The target is a thioredoxin domain protein from Thermoproteaceae.

Target sequence: MKYPVGYVLNSVEELGEAVKSCRAAFVMFFGRTCPYCRAFDPIFRHVGAKYADLANFVKAEVERFAFTASALGVMGTPTTFAFVDGEPAEALPGFAIAPVFEQFVQRNLRSARCG

Starting binder: MDARLRHIIRKIFEYMGESDPEGYGEARRLFQELLRGLARGDYERALEVLRRIRREVRSRLDRDRREEVEFFLDFIERRIRRRARRQ

Computed backbone of the complex, before any changes:
């Protein structure tokens, strides 16, 4: 299932669908009281919109996805995690300006497609 | 076995022990058998052990915890099956 850019995941089922419906998916882990997450959100959405046809760009509240974050080695928020072919591939810890985030997206989109 | 796969396996094991301390010994045995099967390239055995782990997950964890863990068990299974096809 294709999700709108910036969609906040409500369940592990949706996480599974997001990482399977495209070859690449980008999951931003965020906290409810996280100023850097609020600052990064417009960048995540802006870059995500440019590549929305090639990948899912979704968000996961770290308090709700605590085990998932731990299993992925997420140490803080924001952290964007790239999944490629339904498998965890790369983490981008922390706030990133748009060029840095776009580079992270591009290197994980190699051979990526939705469908 | 790459470091991410090993880390995920370890986290599942730790999570099972935290959620059901009385089952810790059996969980430890199952995860040791999984790691041993993977190290030997005995993917048939690894998949058998993974099925037992999945049953323990389903019987011992509540719905939300179970779903999170099963997401990663599915990843582990796919990785094992991919490696089995390369042999």
């Amino acid at each position: 299932m294709k999700y709108p850019v910036g969609y906040v995941l409500n369940s592990v089922e949706e996480l599974g669908e997001a990482v399977k419906s495209c070859r690449a998916a980008f999951v931003m882990f965020f906290g409810r009281t996280c100023p850097y997450c609020r600052a990064f959100d417009p960048i995540f959405r802006h870059v995500g919109a440019k590549y929305a046809d090639l990948a899912n760009f979704v968000k996961a509240e770290v308090e709700r996805f605590a085990f998932t974050a731990s299993a992925l080695g997420v140490m803080g928020t924001p952290t964007t995690f790239a999944f490629v072919d339904g498998e965890p591939a790369e983490a981008l810890p922390g706030f990133a300006i748009a060029p840095v985030f776009e580079q992270f997206v591009q290197r994980n989109l190699r051979s990526a497609r939705c469908g | 076995m790459d470091a991410r796969l090993r880390h995920i396996i370890r986290k599942i094991f730790e999570y099972m022990g935290e959620s059901d301390p009385e089952g810790y010994g059996e969980a430890r045995r199952l995860f040791q058998e999984l790691l041993r099967g993977l190290a030997r390239g005995d993917y048939e055995r690894a998949l058998e052990v993974l099925r037992r782990i999945r049953r323990e997950v389903r019987s011992r964890l509540d719905r939300d915890r179970r779903e999170e863990v099963e997401f990663f068990l599915d990843f582990i299974e796919r990785r094992i099956r991919r490696r089995a096809r390369r042999q």

Every structure and binding effect described here is computed rather than measured.

## Step 1: K11R/E67Y

The binder's K11, on helix 1, touches target A71, while its E67, on helix 4, touches target V12. What does K11R/E67Y do?

Prediction: The pair is expected to boost binding, and becomes the incumbent, the design that subsequent edits build on. R11 spans target F67, S70 and A71 and hydrogen-bonds to S70, while Y67 rests against target E13. Either edit could be responsible.

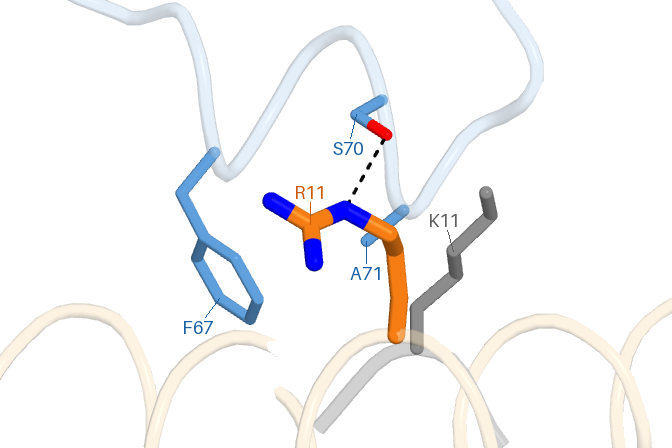
K11R beside target F67, S70 and A71, with the old side chain gray, the new one orange and target residues blue. Dashes in these pictures mark polar contacts in a single prediction; the discussion ignores those that don't recur across predictions.

## Step 2: L5M

Binder L5, on helix 1, makes no lasting contact with the target. Does L5M matter?

Prediction: Modelled binding is essentially unchanged, so the incumbent stays. Methionine does not engage the target either.

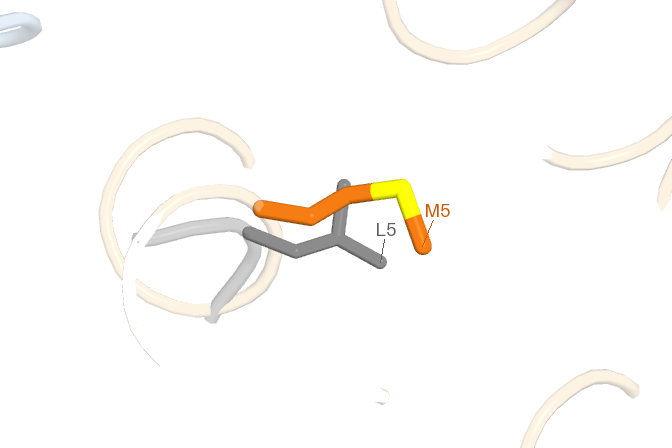
L5M, with no target residue near enough to show.

## Step 3: Y67R

Binder Y67 lies against target E13. How does Y67R compare?

Prediction: Expected binding is about the same, and Y67 stays. Arginine forms a salt bridge with target E13, but exposed charge pairs often gain little over contact with water, which may explain the tie.

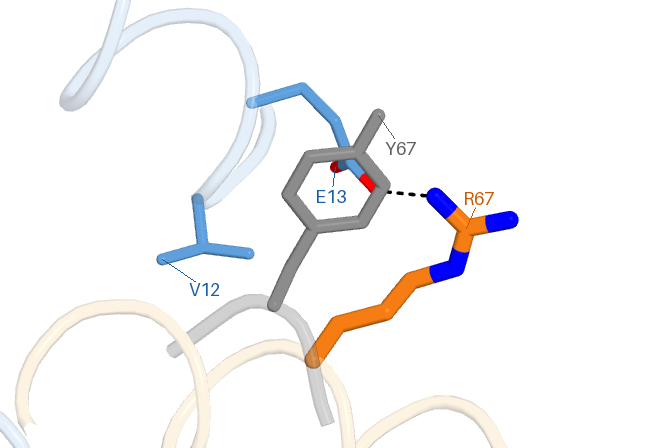
Y67R beside target V12 and E13.

## Step 4: F75Q

On helix 4, binder F75 leans against target E87 and P88. What follows from F75Q?

Prediction: The modelled interface deteriorates sharply. Glutamine still touches target P88 and adds a hydrogen bond to the G86 backbone, apparently a poor exchange for a broad nonpolar ring.

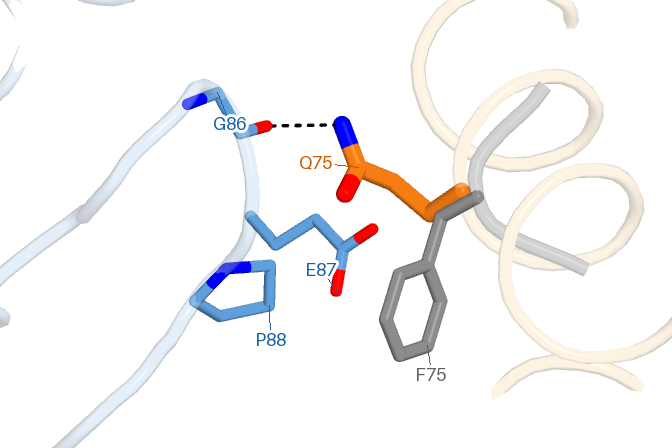
F75Q beside target G86, E87 and P88.

## Step 5: R4Y

Binder R4, on helix 1, touches target P88 and hydrogen-bonds to the backbone of target A89. What about R4Y?

Prediction: This design is expected to bind more tightly and becomes the incumbent. Tyrosine keeps the contact with target P88, lies against target L72 and hydrogen-bonds to its backbone. A ring tipped with a hydroxyl probably suits this mix of nonpolar surface and exposed backbone.

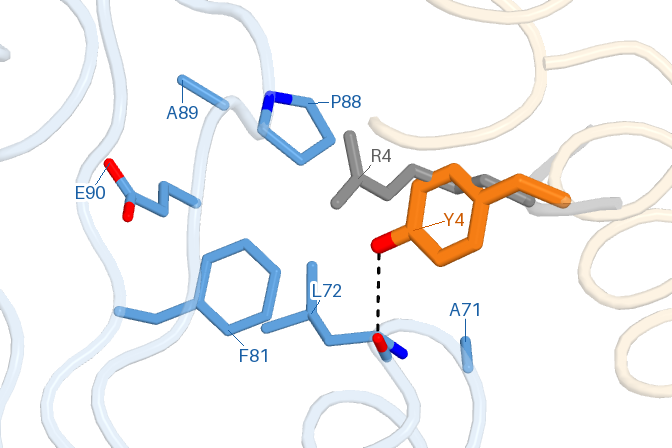
R4Y among target L72, F81, P88 and A89.

## Step 6: Y4R/F75I

Binder Y4 contacts target L72 and P88, and binder F75 contacts target E87 and P88. How does Y4R/F75I fare?

Prediction: Computed binding is reduced. R4 meets target F81 and P88 but misses L72, and I75 retains only P88. Undoing step 5 plausibly contributes, though the two effects cannot be separated here.

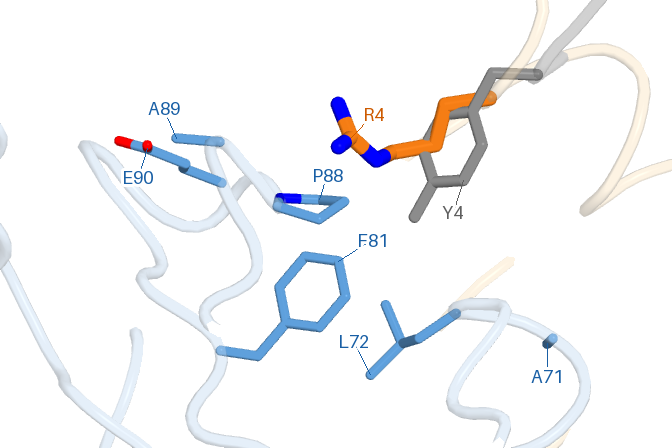
Y4R among target L72, F81 and P88.

## Step 7: E44R/E68Q

Binder E44, on helix 3, has no regular target partner. Binder E68, on helix 4, touches target V12 and F67 and hydrogen-bonds to both the side chain and backbone of target T68. What does E44R/E68Q do?

Prediction: The variant is expected to be a weaker binder. R44 stays unengaged, while Q68 loses the backbone bond, making E68Q the likelier cause.

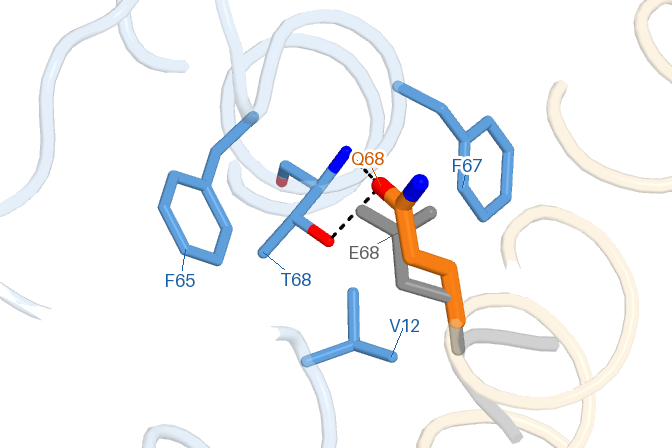
E68Q near target V12, F67 and T68.

## Step 8: E68Q/V69A

Next to binder E68 and its bonds to target T68, binder V69 touches target F67. What happens with E68Q/V69A?

Prediction: Modelled binding is greatly reduced. Q68 keeps both hydrogen bonds this time, but A69 only grazes target F67, and binder R11 and I12 lose contact with that ring. Thinner nonpolar cover may explain why the drop exceeds that of step 7.

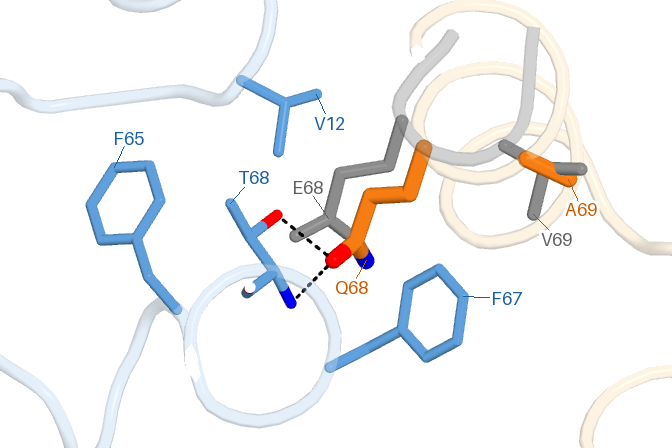
E68Q/V69A near target V12, F65, F67 and T68.

## Step 9: R65D

Binder R65 sits on helix 4 without consistently touching the target. Does R65D make a difference?

Prediction: The edit is predicted to diminish binding. Aspartate finds no partner either, so direct contacts do not explain this. Binder R11 and I12 slip off target F67, suggesting an indirect effect of the charge reversal.

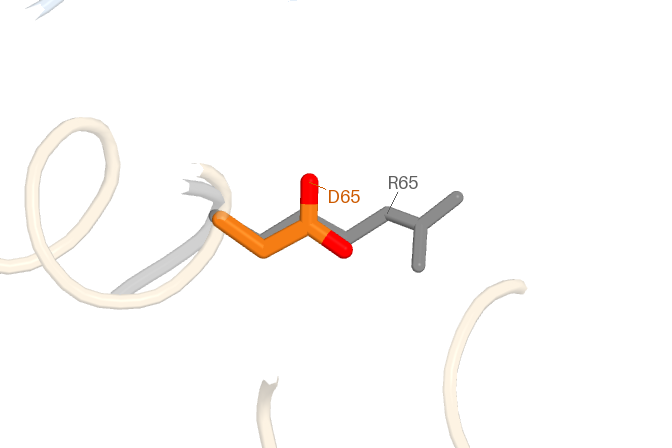
R65D, with no target residue close enough to draw.

## Step 10: H7F/Y15L

On helix 1, binder H7 hydrogen-bonds to the backbone of target S70, and binder Y15 meets target F67. Where does H7F/Y15L lead?

Prediction: The design is expected to bind much more weakly. F7 cannot make the hydrogen bond and touches target G73 instead. L15 reaches target F67, S70 and A71, while binder R11 loses its packing against the first two. Either edit could account for the drop.

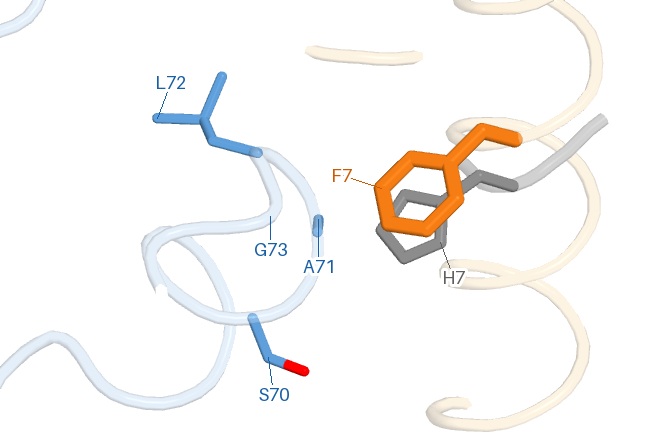
H7F beside target S70, A71, L72 and G73.

## Step 11: Y15L

Binder Y15 sets its ring against target F67. What does Y15L do alone?

Prediction: The modelled interface deteriorates markedly. Leucine still touches target F67, but binder R11 and I12 no longer do. The larger aromatic side chain seems to help hold this cluster together.

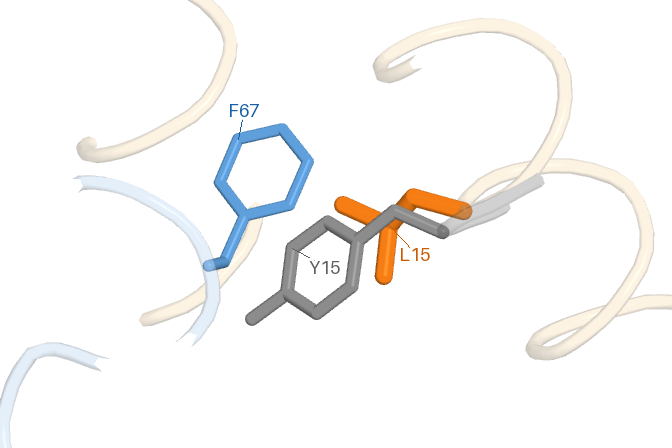
Y15L beside target F67.

## Step 12: E68Q

Binder E68 grips target T68 by side chain and backbone. How does E68Q fare by itself?

Prediction: Computed binding is reduced. Q68 loses the backbone bond, and binder R11 and I12 leave target F67. Since that bond survives in step 8, glutamine can make it, but charged glutamate is probably the more dependable acceptor.

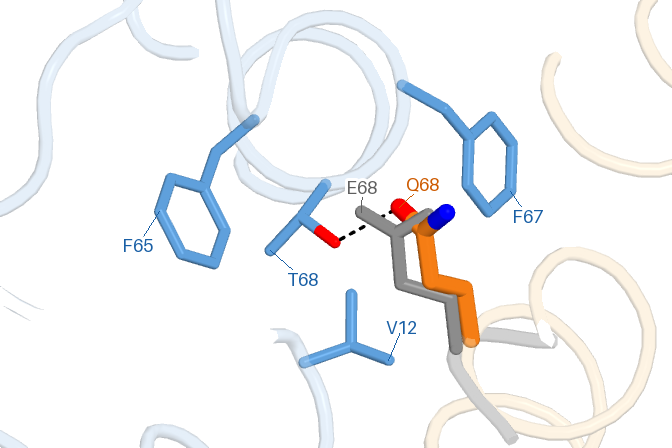
E68Q with target V12, F65, F67 and T68.

## Step 13: Y4R/R65D

Binder Y4 engages target L72 and P88, whereas binder R65 has no stable partner. What comes of Y4R/R65D?

Prediction: This is expected to be a far weaker binder. R4 trades target L72 for F81 and the A89 backbone, and D65 remains unengaged. Steps 5 and 9 suggest that two penalties are adding up.

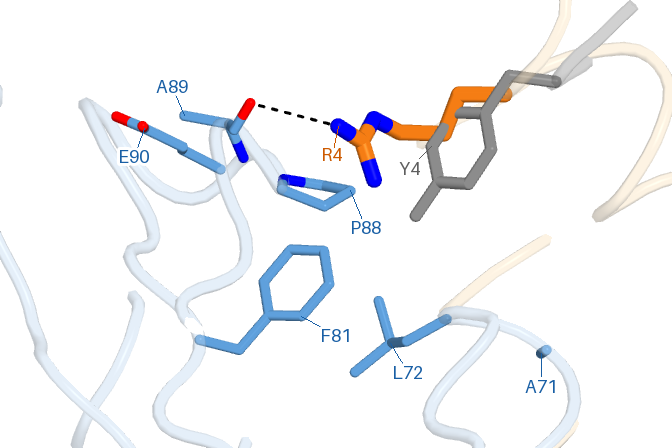
Y4R near target L72, F81, P88 and A89.

## Step 14: Y67E

In the incumbent, binder Y67 covers target V12, E13 and G16. What if Y67E restores the starting residue?

Prediction: The reversal is predicted to diminish binding. Glutamate only brushes target V12 and E13, and its charge may repel the latter. That fits step 3, where positive arginine matches tyrosine, and suggests that E67Y contributes in step 1.

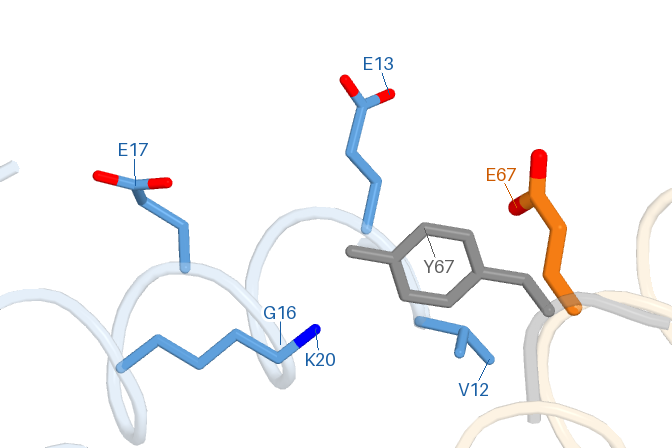
Y67E beside target V12, E13 and G16.

## Step 15: Y15L/R65D

Binder Y15 contacts target F67, and binder R65 holds no target residue. How does Y15L/R65D behave?

Prediction: Modelled binding is sharply reduced, in keeping with each edit's separate cost. L15 still reaches target F67, D65 gains no partner, and binder I12 loses that ring, again pointing to a loosened cluster.

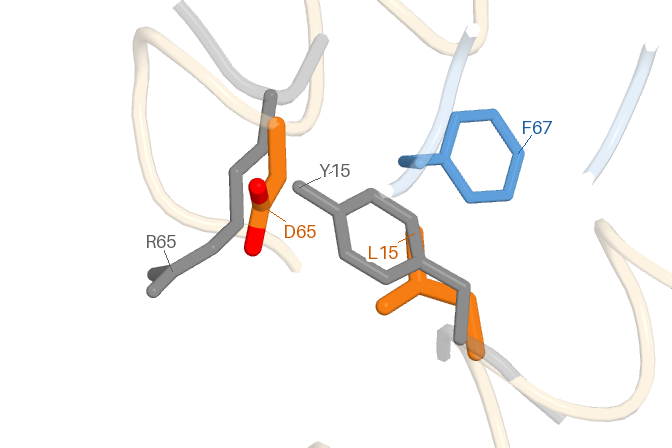
Y15L/R65D with target F67.

## Step 16: H7F/E26R

Binder H7 bonds to the backbone of target S70, while binder E26, on helix 2, makes no persistent contact. What is the effect of H7F/E26R?

Prediction: The variant is predicted to bind far more weakly. F7 again shifts to target G73, and R26 stays unengaged. The lost histidine hydrogen bond is a likely cause, although H7F has not been tested alone.

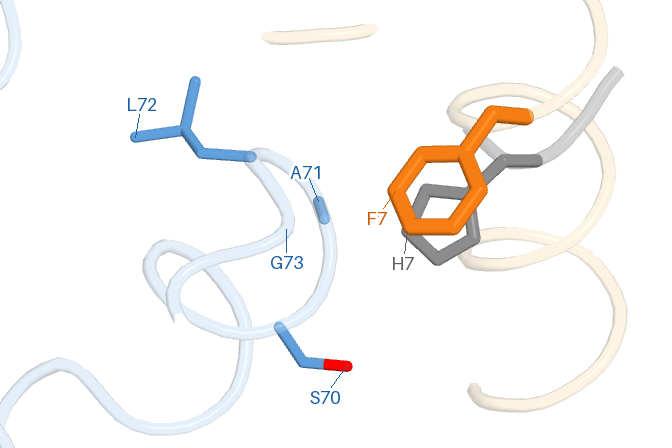
H7F near target S70, A71, L72 and G73.

## Step 17: Y4L/F72K

Binder Y4 touches target L72 and P88, and binder F72, on helix 4, nestles among target F67, T68, A71 and L72. What does Y4L/F72K do?

Prediction: The modelled interface deteriorates severely, and the binder adopts a different pose. L4 now meets target R23, while K72 bonds to the backbone of target K50 and forms a salt bridge with target D53. The cost of burying lysine in a largely nonpolar patch probably drives the move, though Y4L may contribute.

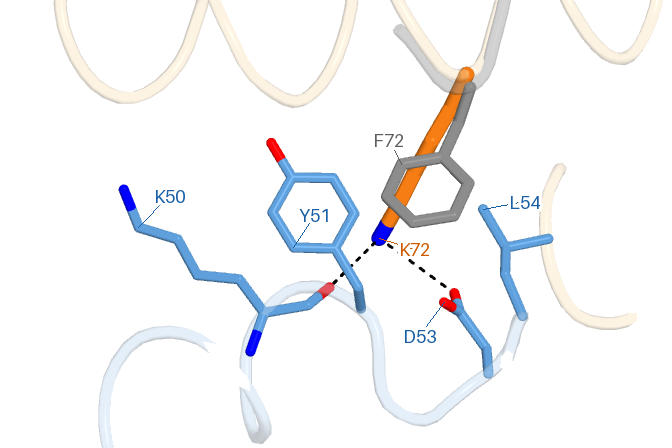
F72K near target K50, Y51, D53 and L54, with the old binder overlaid on the new pose.

## What the predictions favor

The best design overall is the incumbent from step 5, carrying R4Y/K11R/E67Y.

Final binder: MDAYLRHIIRRIFEYMGESDPEGYGEARRLFQELLRGLARGDYERALEVLRRIRREVRSRLDRDRRYEVEFFLDFIERRIRRRARRQ

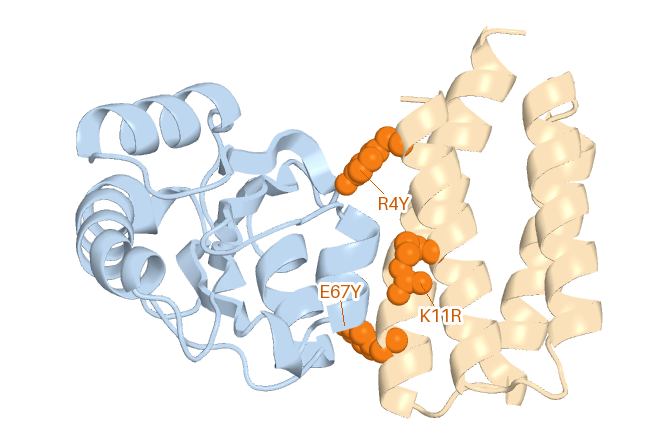
The final complex, with the target pale blue, the binder pale orange and the R4Y/K11R/E67Y side chains as orange spheres.

The predictions favor a binder whose helices 1 and 4 enclose target F67, here using R11, I12, Y15, E68, V69 and F72. Binder position 15 prefers tyrosine to leucine, and paired edits suggest keeping nonpolar bulk at 69 and 72. Other aromatic side chains widen the interface: binder Y4 against target L72 and P88, binder F75 against target E87 and P88, and the unedited binder F71 against target V19 and F83.

Among polar contacts, the models favor glutamate at binder position 68 for target T68, and probably histidine at 7 for the backbone of target S70. Binder position 67 accepts tyrosine or arginine beside target E13. Binder R78 and R82 form salt bridges with target E87, though their value is untested.

The changes to avoid, by these predictions, are acidic residues at binder positions 65 and 67, removal of the rings at 4, 15 and 75, and probably a charge at 72.